# Refining an antibody Fv against the glucoamylase CBM21 domain

The target is the CBM21 domain of *Rhizopus oryzae* glucoamylase 1: ASIPSSASVQLDSYNYDGSTFSGKIYVKNIAYSKKVTVIYADGSDNWNNNGNTIAASYSAPISGSNYEYWTFSASINGIKEFYIKYEVSGKTYYDNNNSANYQVS

The starting Fv, numbered sequentially along each chain: VH: QVQLVQSGAEVKKPGASVKVSCKASGYTFTDYILNWVRQATGQGLEWMGWMDPEDGDTGYAQKFQGRVTMTRNTSISTAYMELSSLRSEDTAVYYCARQELQISSSPNVYFGVWGQGTTVTVSS VL: QSVLTQPPSVSAAPGQKVTISCSGSSSNFGKLYVYWYQQLPGTAPKLLIYSNNKRPSGIPDRFSGSKSGTSATLGITGLQTGDEADYYCGTNSDSLDEVNVFGGGTKLTVL

The predicted pose of the binder on its target:
């Protein structure tokens, strides 16, 4: 994906090779203190009451913009779909791909 | 040439509301998050909240939740801060401040351009 | 949330050097970026130092910043009467609920 015009959080890209799930996320720099979480369903489409989570980490600013990259990487024994949760400045934002979630192929 | 110009001083009674404007010029208004900061007479600076002019999204300091509204009109490059249920302790100078864009080395939030300030006096 | 403590006032003669301290109470202060703002009498604050020790364009190099541990310092050399102002430190908040925190300010008098 390309840098958002206004969304506070948006997936750029992901990869899953059958064991390692990783990706990059655009995050709007609203405040220094941020929490970004990938929430996923396993290969059987079970969310485990949102217990299936991966913490993303700050990676780099995107110069001349309000955005920065965050990245995630985890060893996961199966994943079917996911969305992203972003908490900042007392607010919570989601990227759920217009309610379709991101389908892992 | 980059500047933020605020509306004039206001005198209000307790319980009233005030709406302060902040007009931007010399840059693309929707590219920069704006913050509002106030300063009571003889006191320090107090952060109130942020507003993103691109989509109108906001976040407010907990102290002001329920009393403050931050808005904008992009066609005239103007931001607004409205504070309701005014009390005498709301007497202060109110500033709008522009959050600078990211540079390459680290995440941070800081204010490089400030409006001239708007004095709001709340008295009976 | 962290509290930023500054001395209420400092003074020095023209041509001298002065430092203004900013002490943070948070255990995370060492990871936070410190900013310094100058507020001349009757005017809005002006950014002097960002990211601990960097100067915006147009700020002379007689203004400097440093940070270590739980303390940050603004240094001003070659004091001029026009430097008489209030000086505020600020940091980004380490709370998910806030953006920035400011110190109480230091009044610099040039005698």
């Amino acid at each position: 994906a390309s840098i958002p015009s206004s969304a506070s959080v948006q997936l750029d890209s992901y990869n899953y090779d059958g064991s390692t799930f990783s990706g990059k996320i655009y995050v709007k720099n609203i405040a220094y203190s941020k929490k970004v979480t990938v929430i996923y369903a396993d290969g059987s489409d079970n969310w485990n009451n949102n217990g299936n989570t991966i913490a993303a980490s700050y990676s780099a600013p995107i110069s001349g913009s309000n955005y920065e990259y965050w990245t995630f990487s985890a060893s996961i024994n199966g994943i079917k779909e996911f969305y992203i949760k972003y908490e900042v400045s007392g607010k919570t934002y989601y990227d759920n791909n217009n309610s379709a979630n991101y389908q892992v192929s | 040439q980059v500047q933020l110009v605020q509306s004039g001083a206001e005198v209000k009674k307790p319980g009233a509301s005030v709406k302060v404007s902040c007009k931007a010029s010399g840059y693309t208004f929707t590219d920069y998050i704006l913050n509002w900061v106030r300063q009571a007479t003889g006191q320090g600076l107090e952060w109130m909240g942020w507003m993103d002019p691109e989509d109108g999204d906001t976040g407010y300091a907990q102290k002001f939740q329920g009393r403050v509204t931050m808005t904008r009109n992009t066609s005239i490059s103007t931001a607004y801060m409205e504070l309701s249920s005014l009390r005498s302790e709301d007497t202060a100078v109110y500033y709008c401040a522009r959050q600078e864009l990211q540079i390459s080395s680290s995440p941070n939030v800081y204010f490089g351009v400030w409006g001239q300030g708007t004095t709001v006096t709340v008295s009976s | 949330q962290s509290v930023l403590t500054q001395p209420p006032s400092v003074s020095a003669a023209p041509g001298q050097k002065v430092t203004i301290s900013c002490s943070g109470s948070s255990s995370n202060f060492g990871k936070l970026y410190v900013y310094w703002y100058q507020q001349l009498p009757g005017t809005a604050p002006k950014l002097l130092i960002y990211s601990n020790n960097k100067r915006p364009s147009g700020i002379p190099d007689r203004f400097s910043g440093s940070k270590s541990g739980t303390s940050a310092t603004l240094g001003i050399t070659g004091l001029q009467t026009g430097d008489e102002a209030d000086y505020y430190c600020g940091t980004n908040s380490d709370s998910l609920d806030e953006v920035n925190v400011f110190g109480g300010g230091t009044k610099l008098t040039v005698l």

All structures and changes in binding described here are computed predictions, not measurements.

## Heavy CDR1 and neighboring loops

Variant 1 changes heavy isoleucine 33 to phenylalanine, heavy isoleucine 103 to aspartate and light asparagine 92 to aspartate. Predicted affinity rises, and this becomes the parent, the design on which further mutations are made. Heavy Ile33 only grazes the target, whereas the larger ring rests against target Lys28, Ile30 and Asn66. Heavy 103 stays peripheral, and light 92 still meets target Tyr32. Fuller packing may help, but no mutation is tested alone.

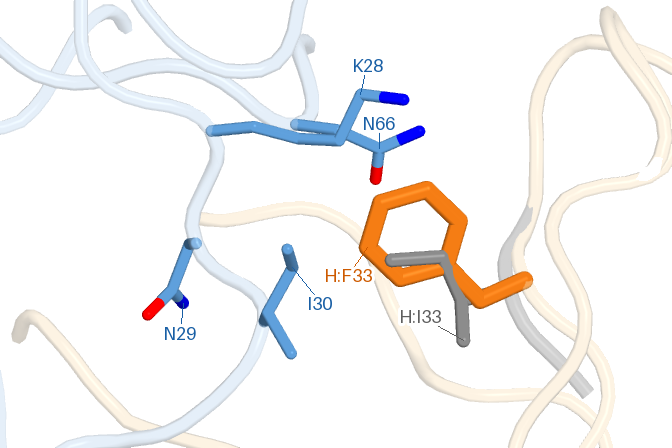
Heavy isoleucine 33 (gray, old) to phenylalanine (orange, new), with target Lys28, Asn29, Ile30 and Asn66 in blue. These views use one predicted model apiece and draw its polar contacts as dashes; the text follows the consensus of the predictions, so the two can differ.

Variant 2 changes heavy aspartate 103 to threonine, heavy asparagine 108 to leucine and light leucine 32 to methionine. It comes out behind in the prediction. Heavy 103 remains marginal, and heavy 108 keeps its backbone hydrogen bond to target Asn29. Light Met32 loses the leucine's contact with target Tyr32, possibly leaving that ring less well covered.

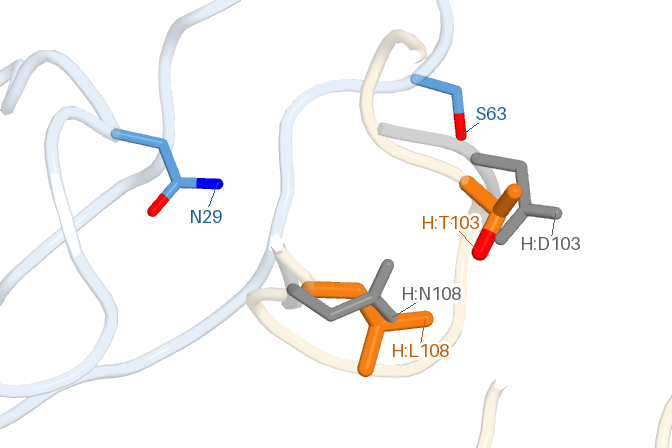
Heavy aspartate 103 to threonine and asparagine 108 to leucine, with target Asn29 and Ser63.

Variant 3 combines heavy phenylalanine 33 to glutamate, heavy glutamine 102 to leucine and light aspartate 92 to phenylalanine. Predicted affinity falls sharply. All the replaced residues touch the target in the parent, but the variant cannot be placed reliably, so its contacts offer no explanation.

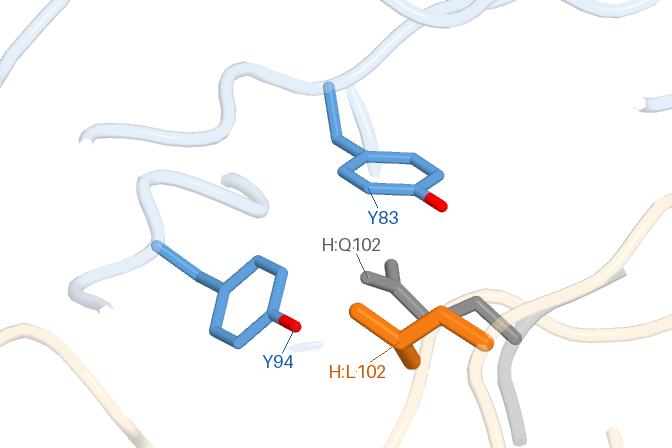
Heavy glutamine 102 to leucine, with the parent overlaid on the new pose and target Tyr83 and Tyr94 drawn.

## Light CDR3 and heavy position 33

Variant 4 takes heavy phenylalanine 33 to isoleucine, light lysine 31 to arginine and light leucine 96 to phenylalanine. The set is computed to be unfavorable. The light positions keep their contacts, but heavy Ile33 lies against only target Lys28. Heavy Asp55 also loses its salt bridge to that lysine, which may contribute.

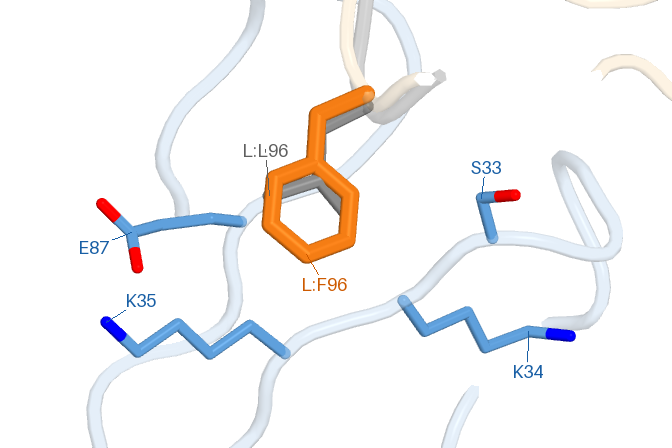
Light leucine 96 to phenylalanine, with target Ser33, Lys34, Lys35 and Glu87.

Variant 5 changes heavy phenylalanine 33 to histidine, heavy threonine 58 to serine, light tyrosine 33 to isoleucine and light leucine 96 to tyrosine. Predicted affinity is about the same, so the parent stays. Heavy His33 still covers target Lys28 and Ile30, and heavy Ser58 keeps the backbone bond to target Lys91. Light Tyr96 preserves the leucine's contacts, while light Ile33 gives up target Tyr32 at no apparent net cost.

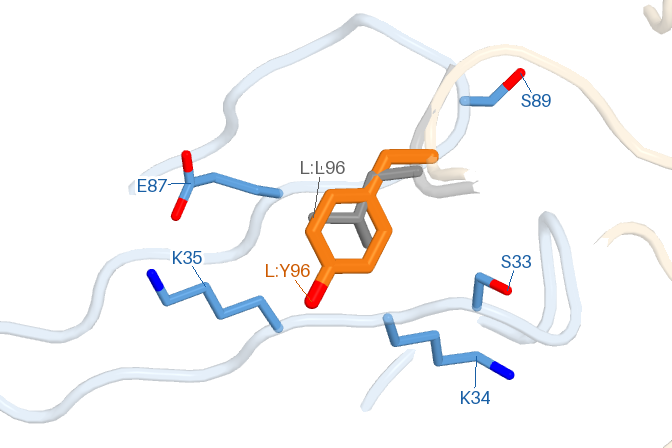
Light leucine 96 to tyrosine, with target Ser33, Lys34, Lys35 and Ser89.

## Heavy CDR3 and light CDR1

Variant 6 changes heavy glutamine 102 to glycine, heavy asparagine 108 to serine and light leucine 32 to proline. Predicted affinity increases greatly, making this the new parent. Heavy Gly102 gives up packing against target Asn29 and Pro61 but keeps its backbone bonds to target Gly64 and Ser65. Heavy Ser106 now meets target Pro61, and the backbone bond to target Asn29 passes from heavy 108 to heavy Pro107. Light Pro32 stays against target Tyr32. Flexible glycine and rigid proline may help their loops settle, though the contacts hardly explain so large a gain.

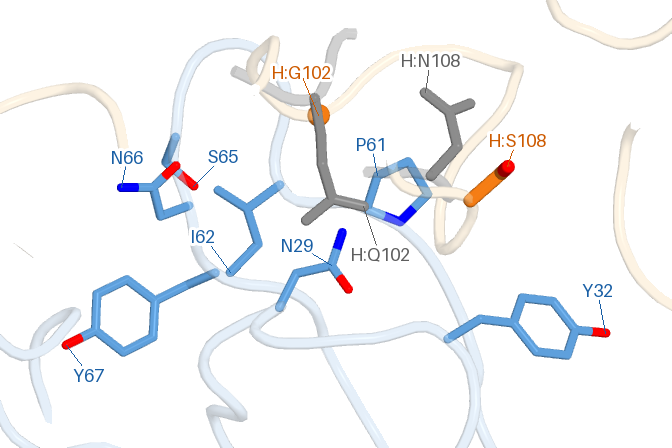
Heavy glutamine 102 to glycine and asparagine 108 to serine, with target Asn29, Tyr32, Pro61 and Ser65.

Variant 7 takes heavy phenylalanine 33 to isoleucine, heavy glycine 102 to glutamine, light aspartate 92 to asparagine and light glutamate 98 to aspartate. It comes out roughly level in the prediction and is not kept. Heavy Gln102 regains target Asn29 and Pro61 as heavy Ser106 releases the latter. This apparently even trade cautions against crediting glycine alone for variant 6.

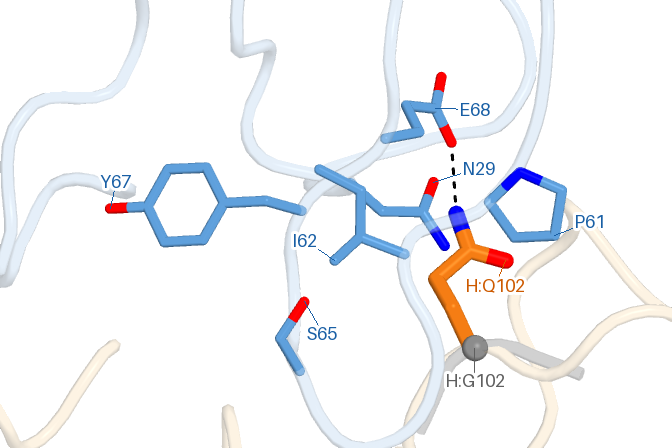
Heavy glycine 102 to glutamine, with target Asn29, Pro61, Ser65 and Glu68.

Variant 8 combines heavy glycine 102 to aspartate, heavy tyrosine 110 to proline and light proline 32 to leucine. This is expected to reduce affinity greatly. Heavy Asp102 loses the glycine's backbone bonds and sits near target Glu68, where like charges probably repel. Heavy 110 has no stable target contact in either form, but proline could distort the loop.

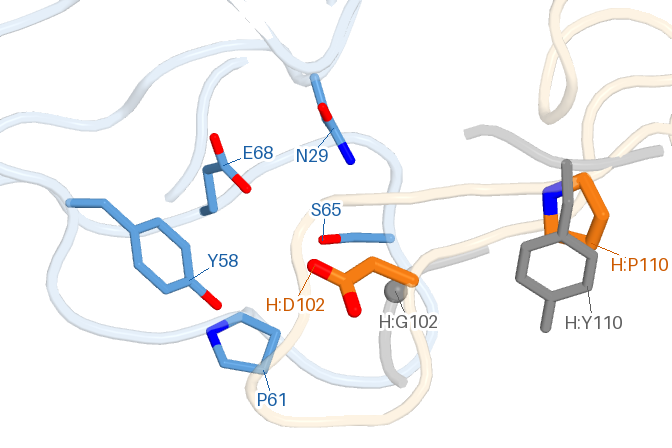
Heavy glycine 102 to aspartate and tyrosine 110 to proline, with target Pro61, Ser65 and Glu68.

## Heavy position 54 and the light loops

Variant 9 changes heavy glutamate 54 to glutamine, heavy serine 106 to glycine, light lysine 31 to threonine and light asparagine 100 to alanine. Predicted affinity rises slightly, and this becomes the parent. Heavy 54 trades contact with target Ser6 for a hydrogen bond to the backbone of target Ser5, perhaps because an amide can donate where a carboxylate cannot. Heavy Gly106 loses target Pro61, light Thr31 stays against target Tyr32, and light 100 remains off the interface.

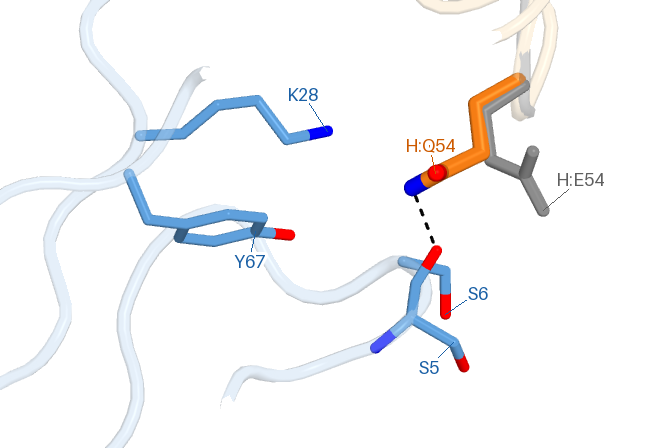
Heavy glutamate 54 to glutamine, with target Ser5, Ser6, Lys28 and Tyr67.

Variant 10 alters only the light chain: tyrosine 33 to valine, serine 95 to glutamine and leucine 96 to glutamine. Predicted affinity decreases. Light Gln96 leaves target Ser33, Lys34 and Lys35 and loses the backbone bond to target Ser89. Light Val33 loses target Tyr32, but variant 5 tolerates that loss. Light 96 is therefore the likelier cause, since lysine's hydrocarbon stem suits a nonpolar neighbor.

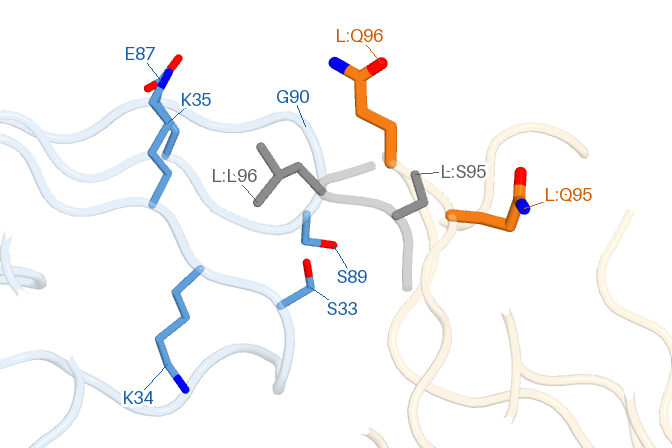
Light leucine 96 to glutamine and serine 95 to glutamine, with target Ser33, Lys34, Lys35 and Gly90.

## The tip of heavy CDR3

Variant 11 changes heavy phenylalanine 33 to leucine, heavy proline 107 to tyrosine and light glutamate 98 to leucine. It comes out far behind in the prediction. Heavy Tyr107 keeps the proline's partners, target Tyr32 and Tyr58, and adds target Glu68 and Asn29. However, heavy 33 loses target Lys28, and light Tyr33 loses target Tyr32. Added contact may not compensate for these losses or for proline's backbone restraint.

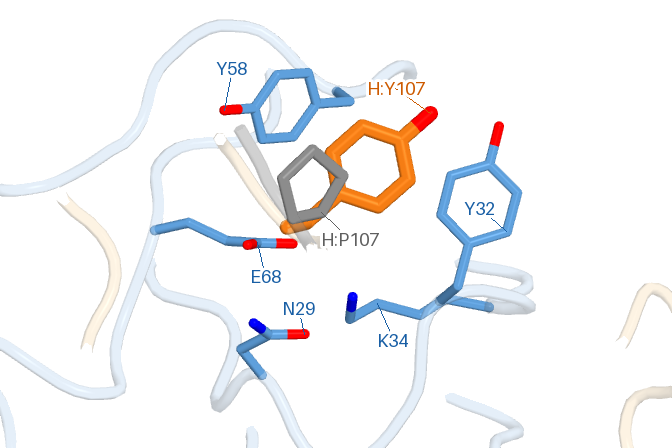
Heavy proline 107 to tyrosine, with target Asn29, Tyr32, Tyr58 and Glu68.

Variant 12 takes heavy glycine 102 to isoleucine, heavy proline 107 to tryptophan, light threonine 31 to histidine and light aspartate 92 to isoleucine. The combination is computed to be strongly unfavorable. The enlarged heavy residues press against target Asn29, whose backbone bond to heavy Gln99 disappears. Heavy 107 also leaves target Tyr58, and light 92 leaves target Tyr32. The extra bulk may displace existing interactions.

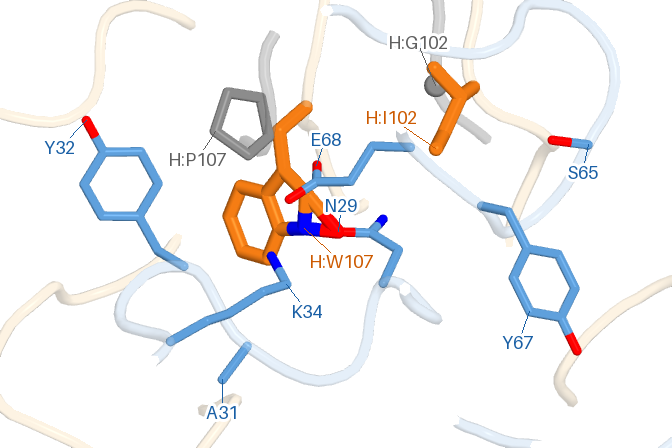
Heavy glycine 102 to isoleucine and proline 107 to tryptophan, with target Asn29, Ala31, Tyr32 and Tyr67.

## Around target Ile30 and Asn66

Variant 13 changes heavy phenylalanine 33 to isoleucine, heavy leucine 101 to phenylalanine and light glutamate 98 to aspartate. Predicted affinity hardly moves, and the parent stands. Heavy Phe101 covers target Gly64 through Asn66 as leucine does. Heavy Ile33 retains only target Ile30, but heavy Asp52 now leans on target Lys28, possibly compensating.

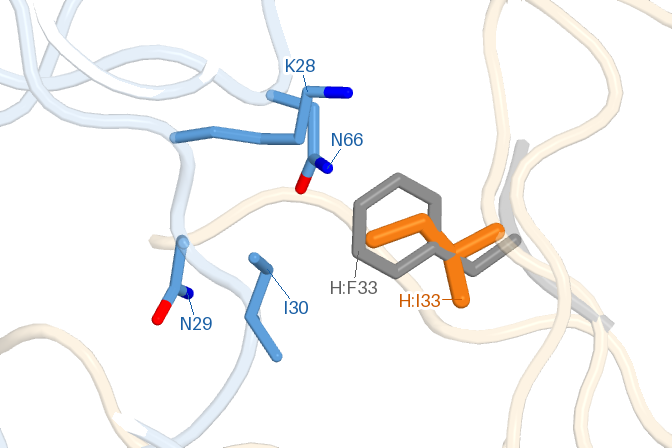
Heavy phenylalanine 33 to isoleucine, with target Lys28, Asn29, Ile30 and Asn66.

Variant 14 returns heavy phenylalanine 33 to isoleucine, heavy glutamine 54 to glutamate and light aspartate 92 to asparagine. The set is computed to be roughly neutral and is not adopted. Heavy 33 loses target Lys28 and Asn66, and heavy Gly102 loses its backbone bonds, while heavy Glu54 and Asp55 pick up target Ser6. None of the replaced residues appears indispensable.

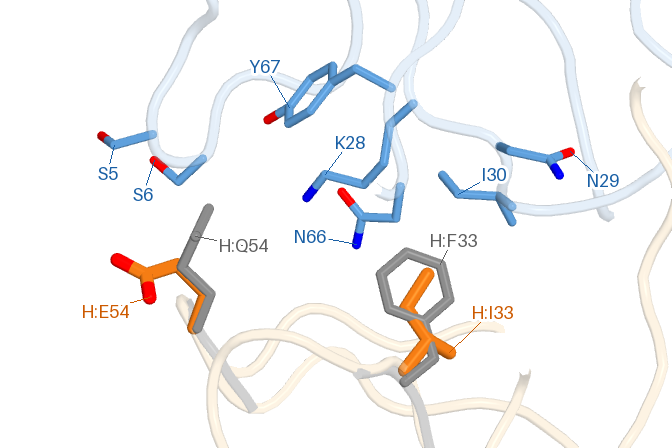
Heavy phenylalanine 33 to isoleucine and glutamine 54 to glutamate, with target Ser5, Ser6, Lys28 and Ile30.

## Heavy CDR2 and adjoining loops

Variant 15 alters only the heavy chain: glutamine 54 to serine, aspartate 55 to tyrosine and leucine 101 to serine. Predicted affinity falls steeply. Heavy Ser54 keeps the bond to target Ser5, but neutral heavy Tyr55 cannot form the salt bridge to target Lys28. Heavy Ser101 replaces packing with hydrogen bonds to the backbone of target Gly64 and Ser65. Lost charge pairing and lost nonpolar cover may each contribute.

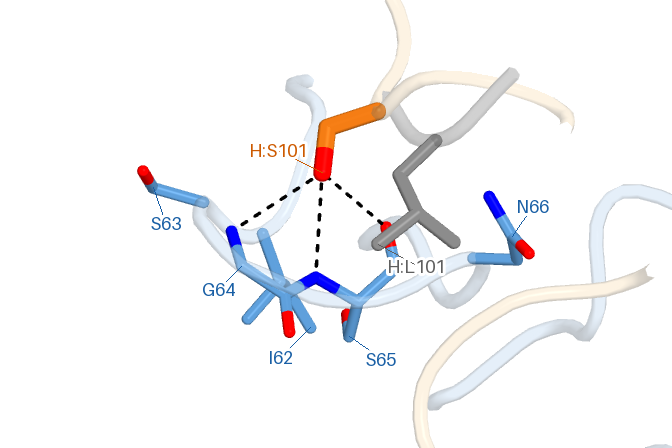
Heavy leucine 101 to serine, with target Ile62 through Asn66.

Variant 16 combines heavy tryptophan 50 to methionine, heavy aspartate 52 to glutamate and light proline 32 to leucine. These mutations are expected to reduce affinity severely. Heavy Glu52 preserves the salt bridge to target Lys28, and light Leu32 still meets target Tyr32. Heavy Met50 reaches target Ile30 but lacks the indole's packing and hydrogen bond with target Ser89, a plausible source of the loss.

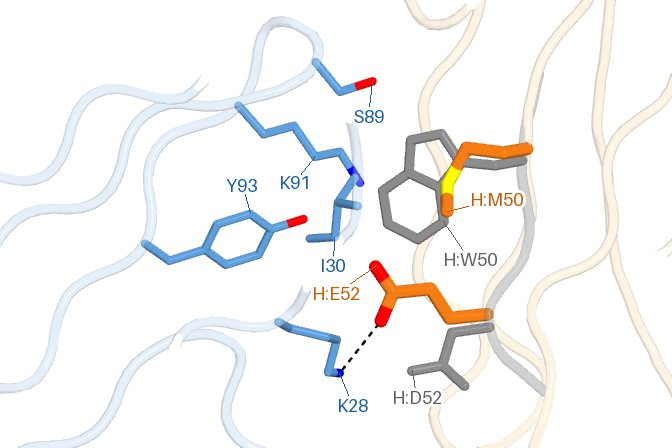
Heavy tryptophan 50 to methionine and aspartate 52 to glutamate, with target Lys28, Ile30 and Ser89.

Variant 17 changes, in the heavy chain, tryptophan 50 to asparagine, aspartate 52 to glutamine, glycine 102 to threonine and proline 107 to valine. Predicted affinity decreases sharply. Heavy Asn50 scarcely reaches target Ile30 and Ser89, and neither heavy 52 nor heavy Asp55 retains a salt bridge to target Lys28. New hydrogen bonds from heavy Gln52, Thr102 and Val107 apparently cannot replace the ring and charges.

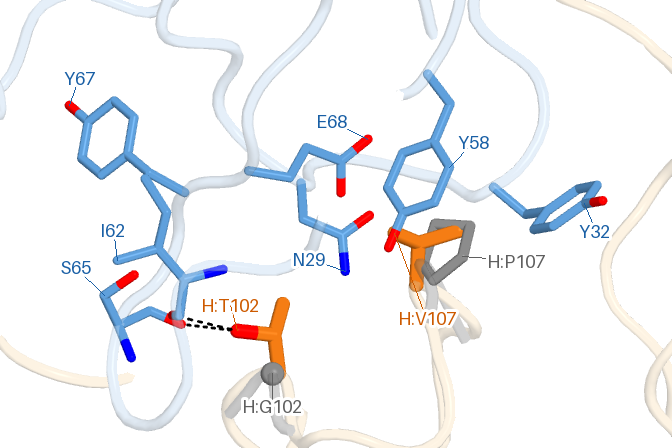
Heavy glycine 102 to threonine and proline 107 to valine, with target Asn29, Tyr32, Tyr58 and Ser65.

## The whole interface

Variant 9, which inherits the mutations of variants 1 and 6, is the best design, with predicted affinity far above that of the starting Fv.

Its sequence: VH: QVQLVQSGAEVKKPGASVKVSCKASGYTFTDYFLNWVRQATGQGLEWMGWMDPQDGDTGYAQKFQGRVTMTRNTSISTAYMELSSLRSEDTAVYYCARQELGDSSGPSVYFGVWGQGTTVTVSS VL: QSVLTQPPSVSAAPGQKVTISCSGSSSNFGTPYVYWYQQLPGTAPKLLIYSNNKRPSGIPDRFSGSKSGTSATLGITGLQTGDEADYYCGTDSDSLDEVAVFGGGTKLTVL

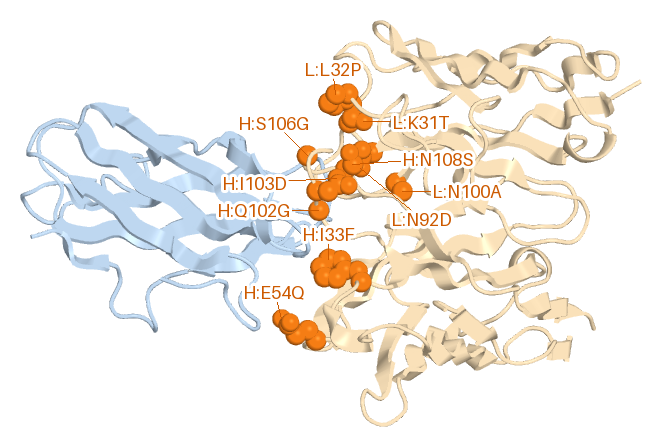
The final complex, with the target pale blue, the binder pale orange and side chains that differ from the start as orange spheres.

The predictions favor an aromatic and acidic heavy CDR2: Trp50 against target Ile30 and Ser89, and Asp52 and Asp55 paired with target Lys28. Heavy Asp57 pairs with target Lys91 but is never varied. In heavy CDR3, they favor a large nonpolar residue at 101, proline at 107 against target Tyr32 and Tyr58, and Gly102 with Ser108, accompanied by light Pro32. Light 96 appears to suit leucine or tyrosine along target Ser33 to Lys35, while heavy 33 can accommodate phenylalanine, histidine or isoleucine.

Because the mutations come in groups, each preference is an inference. The predictions argue against a negative charge at heavy 102 near target Glu68, replacing heavy Pro107 or Trp50, removing acids beside target Lys28, and trading the leucines at heavy 101 or light 96 for polar side chains such as serine or glutamine.